# Side-chain substitutions in a minibinder against ATP synthase F1 subunit delta

The target was ATP synthase F1 subunit delta from *Saccharicrinis aurantiacus*.

Target sequence: MDYSLISVRYAKALYSLSIDKNISEKVNEDMQLIKEQYGNSNKLSEFLNSAVIPKNKKKKLFQDVFGEHVNEVTMKFLTMLVDNNREGMLQYITLDFIAMYKKEQQIKTVTLYTAILLDKEYIANIQSFLAKELKSIVELEVVVREHLIGGFMLMLDGKLIDTTISSKLKQIKKQLLS

Starting binder sequence: MDIIEKRQKEFEEVMKKFNLKPLKLSVFEIDGKYAFVLKYQDKEGKLILEFIEEKISEISDNFSEKLIKLL

In silico complex, binder last:
């Protein structure tokens, strides 16, 4: 059986649940804490992968080590891994979760090219609109190009943004300046 | 004093000597050995785990030395 595929499924399940419960940031912190325990020692991995250590002792280890530090959803997830004989995959599940979290929660850099100088209040309104539309934290950079055809252009991480978002911004700009 | 209580006190004494915060000592008996899992915080507040094994038949006076070597 391909362990990378199974690891991704568990990570996706936890990530989806964390989004549904609006706790994805805390669960990501929990995954970082777990990752750190693997980083400087093989002893945690050796304990969890041991064939002679029974499930109840593996669960007790999780409770003793993480129980006071992680969200209850994280703790239930760790317990479920032991029940399903997947505790040996925890290191990979943790890394997969963190990668999913980074991809979905990454700060997005938006460059607004505009033909006219915009005041600070208008720029703040654009930043708030973009954060809402992109469902992300937005770093907004404004660049003036006096001969820009169409009056403005949006670039997300160096690539042109979907025309639907650009069209909504043009409508909002019209309303705000009128 | 039983061995677990002795190891708890030794853990706390070493942590105090190095100005580290002890959080928990967990003990697992597995195949004739004790596995001691020591949870503490370093000076920056980072959670650290250390594992020390002892054969139950060979309980020694060197637990503190083993722990200090890991710090």

All structures and binding outcomes described here were predicted by computation, and none was measured.

## 1. L47Y

With L47Y, the binder ranked far lower than the starting design, which served as the reference. L47, on the binder's third strand, had rested against target L33 and H69, with a backbone hydrogen bond to target Q37. The variant could not be placed reliably on the target, perhaps because the rigid tyrosine ring did not fit the space leucine had occupied.

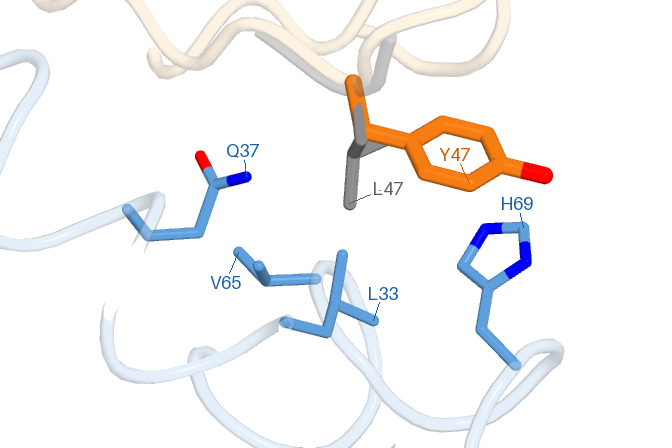
L47Y beside target L33, Q37, V65 and H69, with the old side chain gray, the new one orange and target residues blue. Each close-up shows one of several predicted models, with close polar atoms joined by dashes; the description keeps to bonds found in a majority of the models.

## 2. K24G and L49F

Computed binding went down sharply with K24G and L49F. In the reference, first-strand K24 lay against target D64, and third-strand L49 met target Q37 and V65. The variant's position was uncertain, and either the missing lysine or the added ring could have been responsible.

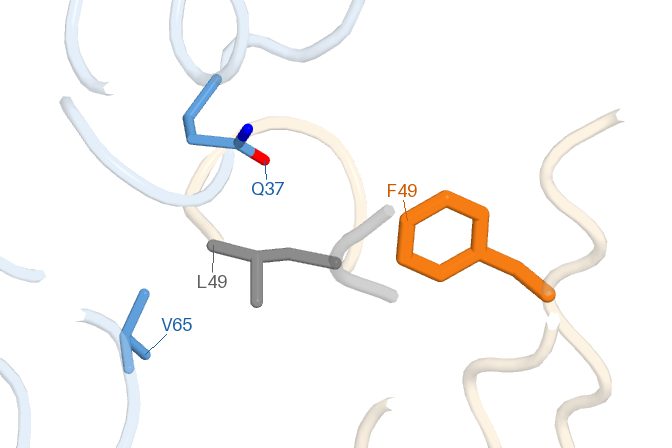
L49F near target Q37 and V65, with the variant superposed on the earlier design's pose.

## 3. S26Y and V37I

The variant carrying S26Y and V37I underperformed heavily in silico. Binder S26, on the first strand, had hydrogen-bonded to target D64, while second-strand V37 had touched target L61. No dependable complex emerged. Both side chains grew, so crowding was plausible at either site.

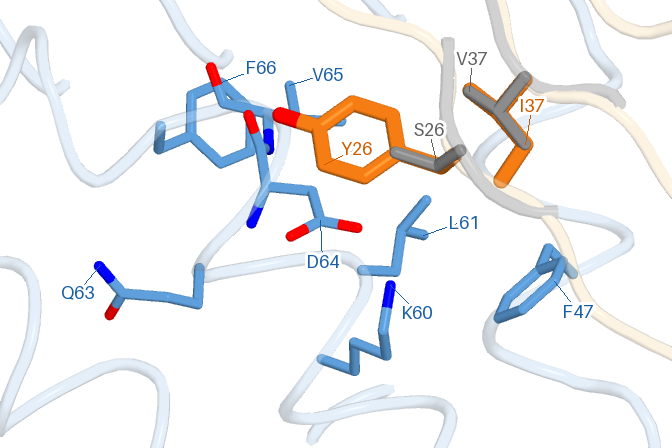
S26Y and V37I overlaid on the earlier pose, among target residues including L61 and D64.

## 4. F51M

F51M ranked far below the reference. The third-strand phenylalanine had lain against target K43, L44 and F47. Methionine retained K43 and F47 but lost L44, and binder L49 also lost contact with target Q37. A flexible chain apparently covered this helical surface less well than a flat ring.

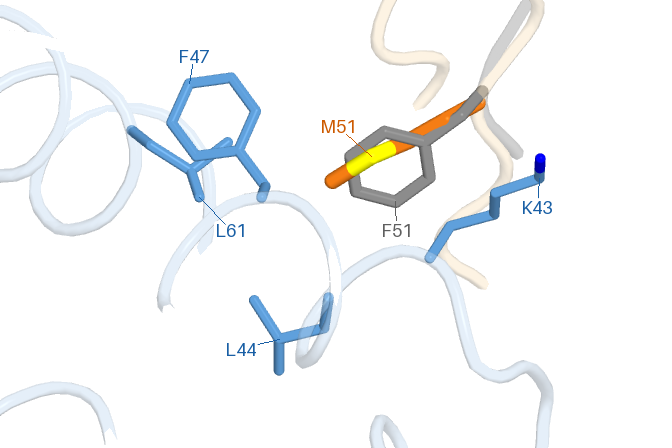
F51M with target K43, L44, F47 and L61.

## 5. S26D and I48L

Together, S26D and I48L lowered computed binding greatly. Binder S26 had hydrogen-bonded to target D64, whereas third-strand I48 had only grazed target Q37. The variant had no trustworthy placement. Repulsion between the new aspartate and D64 was a reasonable explanation, although a contribution from I48L could not be excluded.

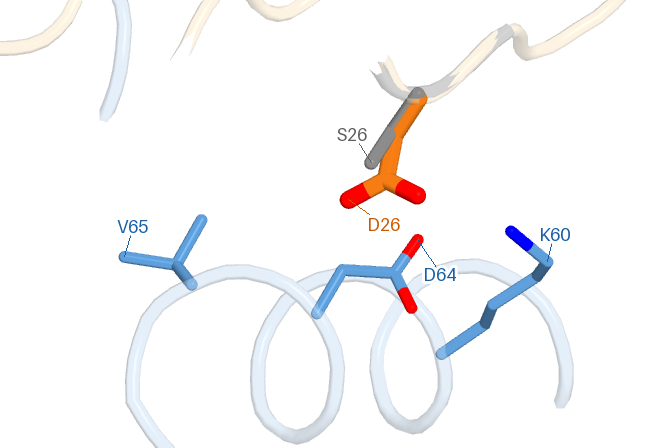
S26D near target K60, D64 and V65, superposed on the earlier pose.

## 6. I48K

I48K outperformed the reference in silico. Isoleucine had skimmed target Q37, and lysine reached target N40 as well, though both contacts were faint. A long side chain with a charged tip may have suited these polar amides better than a branched hydrocarbon. This variant became the reference, and K48 was carried forward.

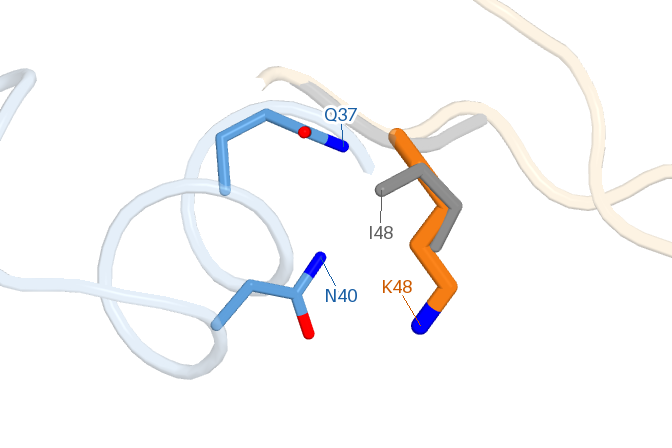
I48K beside target Q37 and N40.

## 7. F51L

Computed binding fell steeply with F51L. Like methionine, leucine kept the contacts with target K43 and F47 but not with L44. Hydrophobic character alone therefore seemed insufficient to replace the ring.

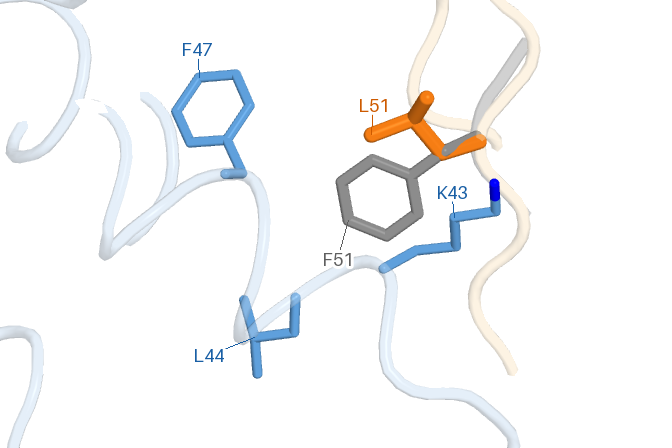
F51L against target K43, L44 and F47.

## 8. D31E

D31E left the ranking essentially unchanged. The aspartate, in a binder loop, had made no persistent contact with the target, whereas the longer glutamate reached target V52. An acidic side chain probably gained little from touching a nonpolar one, and the substitution was not retained.

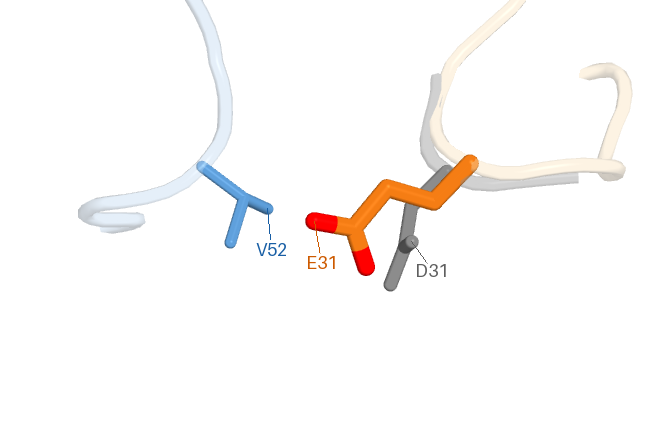
D31E next to target V52.

## 9. S26W and F51L

Combining S26W with F51L gave a much lower rank. The binder had engaged target D64 through S26, and target K43, L44 and F47 through F51, but could no longer be positioned with confidence. F51L alone had been costly while keeping a defined interface, so the bulky tryptophan may have added to the disruption.

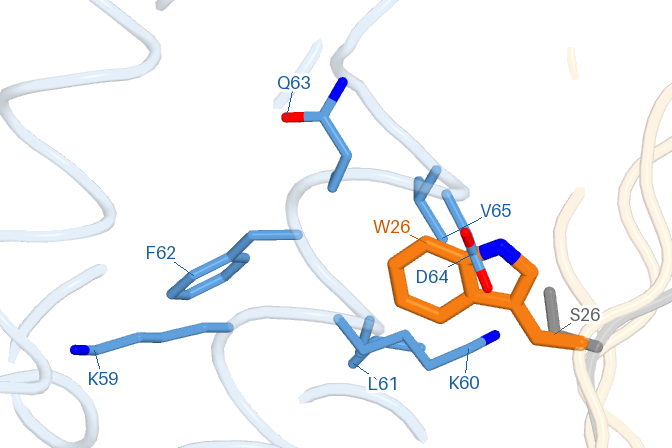
S26W laid onto the earlier pose, beside target residues K59 through V65.

## 10. F51I

The F51I variant underperformed the reference in silico, though by less than F51L had. Isoleucine also held target K43 and F47 while giving up L44. This again suggested a need for the ring's reach, but the contacts did not explain the milder penalty.

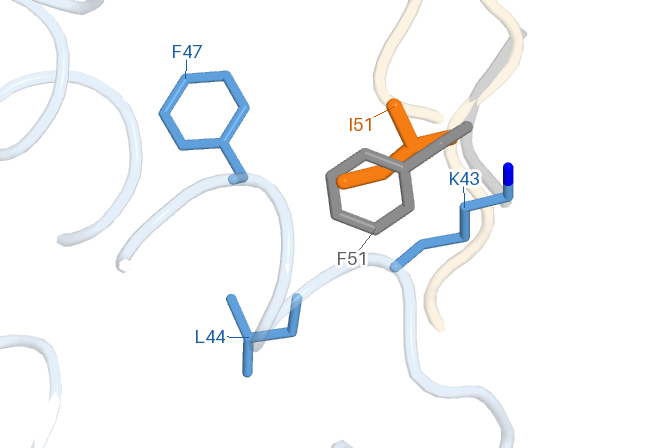
F51I with target K43, L44 and F47.

## 11. V37L and F51L

V37L with F51L ranked far lower than the reference. Binder L37 touched target L61, as valine had, but binder L51 kept only target K43, losing both L44 and F47. The larger residue at position 37 evidently did not compensate, and its own effect was unresolved.

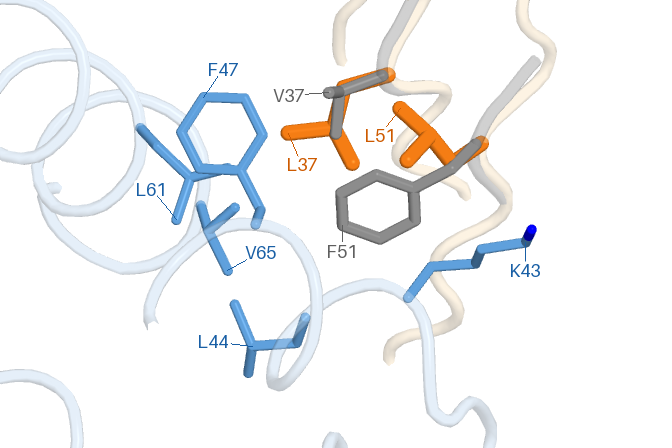
V37L and F51L among target K43, L44, F47, L61 and V65.

## 12. L47S and F51Q

A large drop in computed binding followed L47S and F51Q. Binder L47 had covered target L33 and H69, and binder F51 had covered target K43, L44 and F47. The resulting arrangement was uncertain. Both substitutions replaced hydrophobic side chains with polar ones, so either could have weakened the third strand's predicted hold.

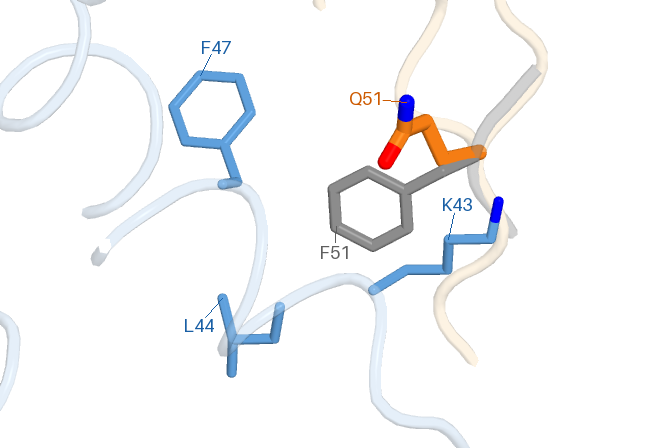
F51Q near target K43, L44 and F47, overlaid on the earlier pose.

## 13. K24N

On its own, K24N underperformed by a wide margin in silico. Lysine had lain against target D64, which the shorter, neutral asparagine only brushed. Length and positive charge may both have mattered beside this acidic residue, although no salt bridge had been identified.

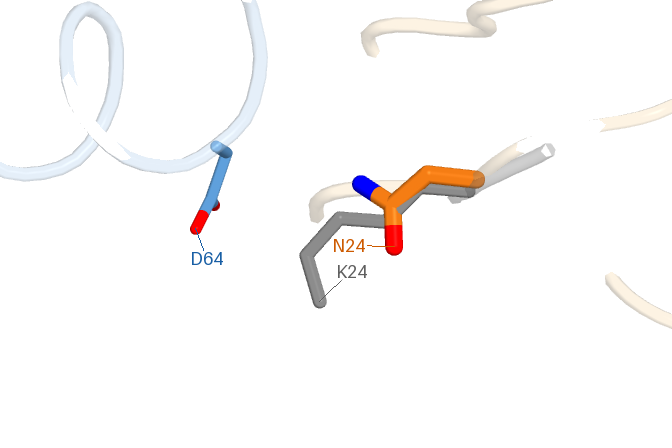
K24N beside target D64.

## 14. S26K

S26K sent computed binding far down. Serine had hydrogen-bonded to target D64, and with lysine the binder had no reliable placement, despite the complementary charge. Taken with the tyrosine, aspartate and tryptophan variants, this suggested that the position had room for only a small side chain.

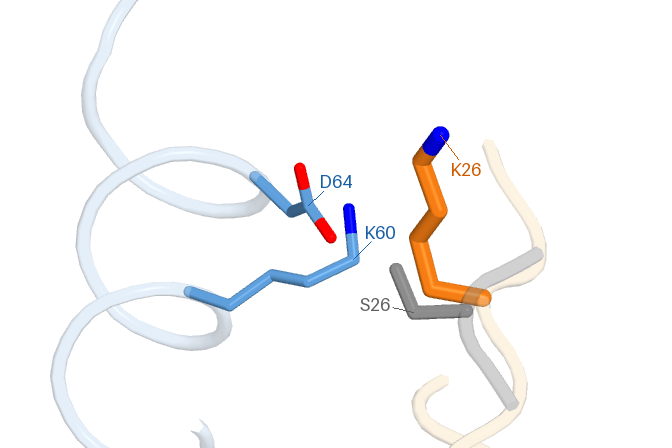
S26K with target K60 and D64.

## 15. F51Y

The binder ranked much lower with F51Y. Tyrosine kept target K43 but lost the phenylalanine's contacts with target L44 and F47. An aromatic ring was thus not enough, possibly because the added hydroxyl displaced it from the nonpolar surface.

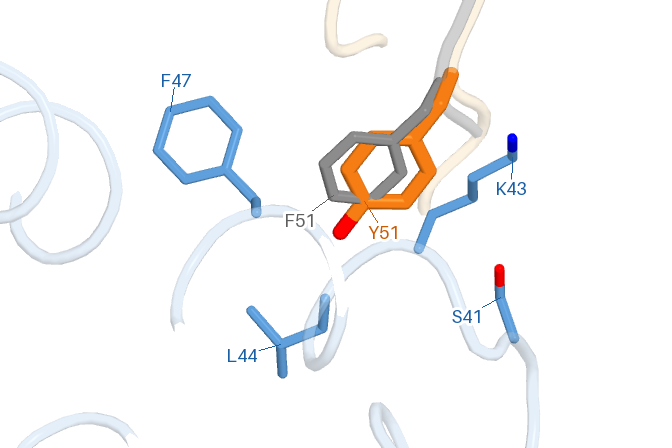
F51Y near target S41, K43, L44 and F47.

## 16. E10Q and A35I

Computed binding went up with E10Q and A35I. Position 10, in the binder's first helix, had no lasting target contact before or after. On the second strand, alanine had made none either, but isoleucine reached target F47. Binder I30 also gained contacts with target V52 and K57. Fuller hydrophobic packing was the likelier cause, although neither substitution was tested alone. Both were carried into the new reference.

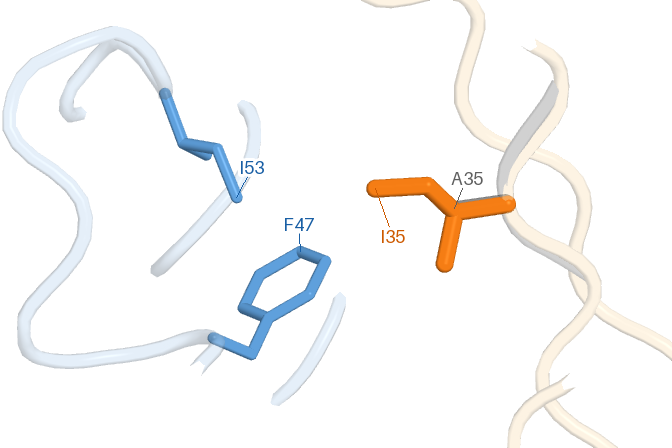
A35I beside target F47 and I53.

## 17. F28W

F28W ranked far beneath the reference. Binder F28, on the first strand, had nestled among target F47, L61, K57 and K60. With tryptophan no credible complex was obtained, suggesting that the larger ring system overfilled this site.

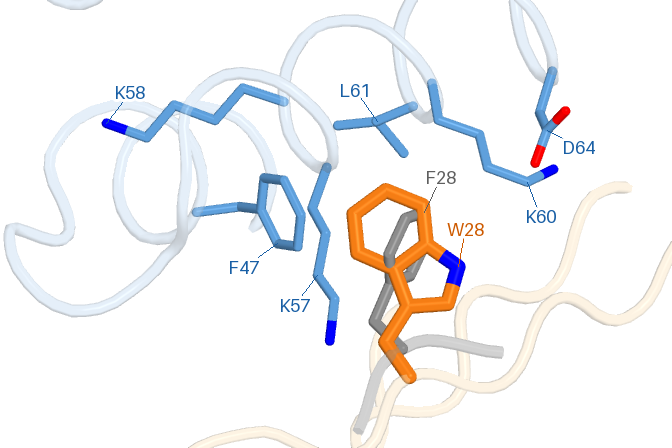
F28W among target F47, K57, K58, K60, L61 and D64.

## What the target favored

The best design was variant 16, which carried E10Q, A35I and I48K and ranked far higher than the starting binder.

Final binder sequence: MDIIEKRQKQFEEVMKKFNLKPLKLSVFEIDGKYIFVLKYQDKEGKLKLEFIEEKISEISDNFSEKLIKLL

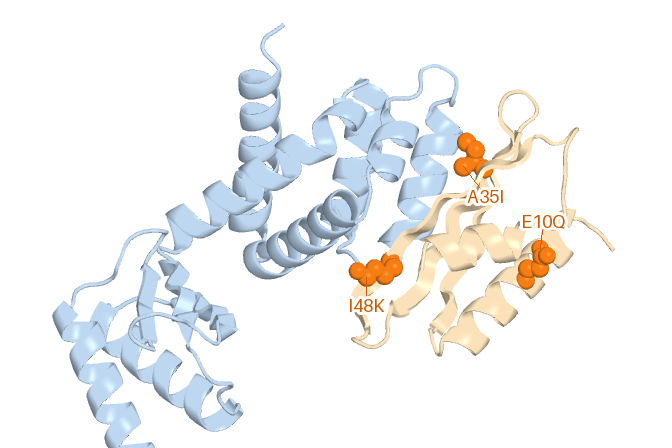
The final complex, with the target pale blue, the binder pale orange and side chains that differ from the start as orange spheres.

In the confidently modelled final complex, the binder's three strands lay across a largely helical target surface. The predictions favored closely fitted hydrophobic side chains at its center: phenylalanine at binder position 28 against target F47 and L61, and at 51 against target K43, L44 and F47. Binder I35 joined them on F47, and V37 met L61. Binder I30 covered target V52, I53 and K57, while binder L47 and L49 extended the interface to target L33, Q37, V65 and H69.

At the polar sites, the predictions favored lysine at binder position 24 and serine at 26, both facing target D64. They also favored lysine at 48, which hydrogen-bonded to target N40 in the final model. Further hydrogen bonds joined the backbones of binder E29 and L47 to target K57 and Q37, respectively. Binder K39, never varied, bonded to target H69 and the backbone of D64 and V65.

The predictions disfavored larger side chains at binder position 26, tryptophan at 28, tyrosine at 47, asparagine at 24 and every replacement tried at 51. The gains in computed binding came with the established contacts largely intact and new side chains at positions that had scarcely engaged the target.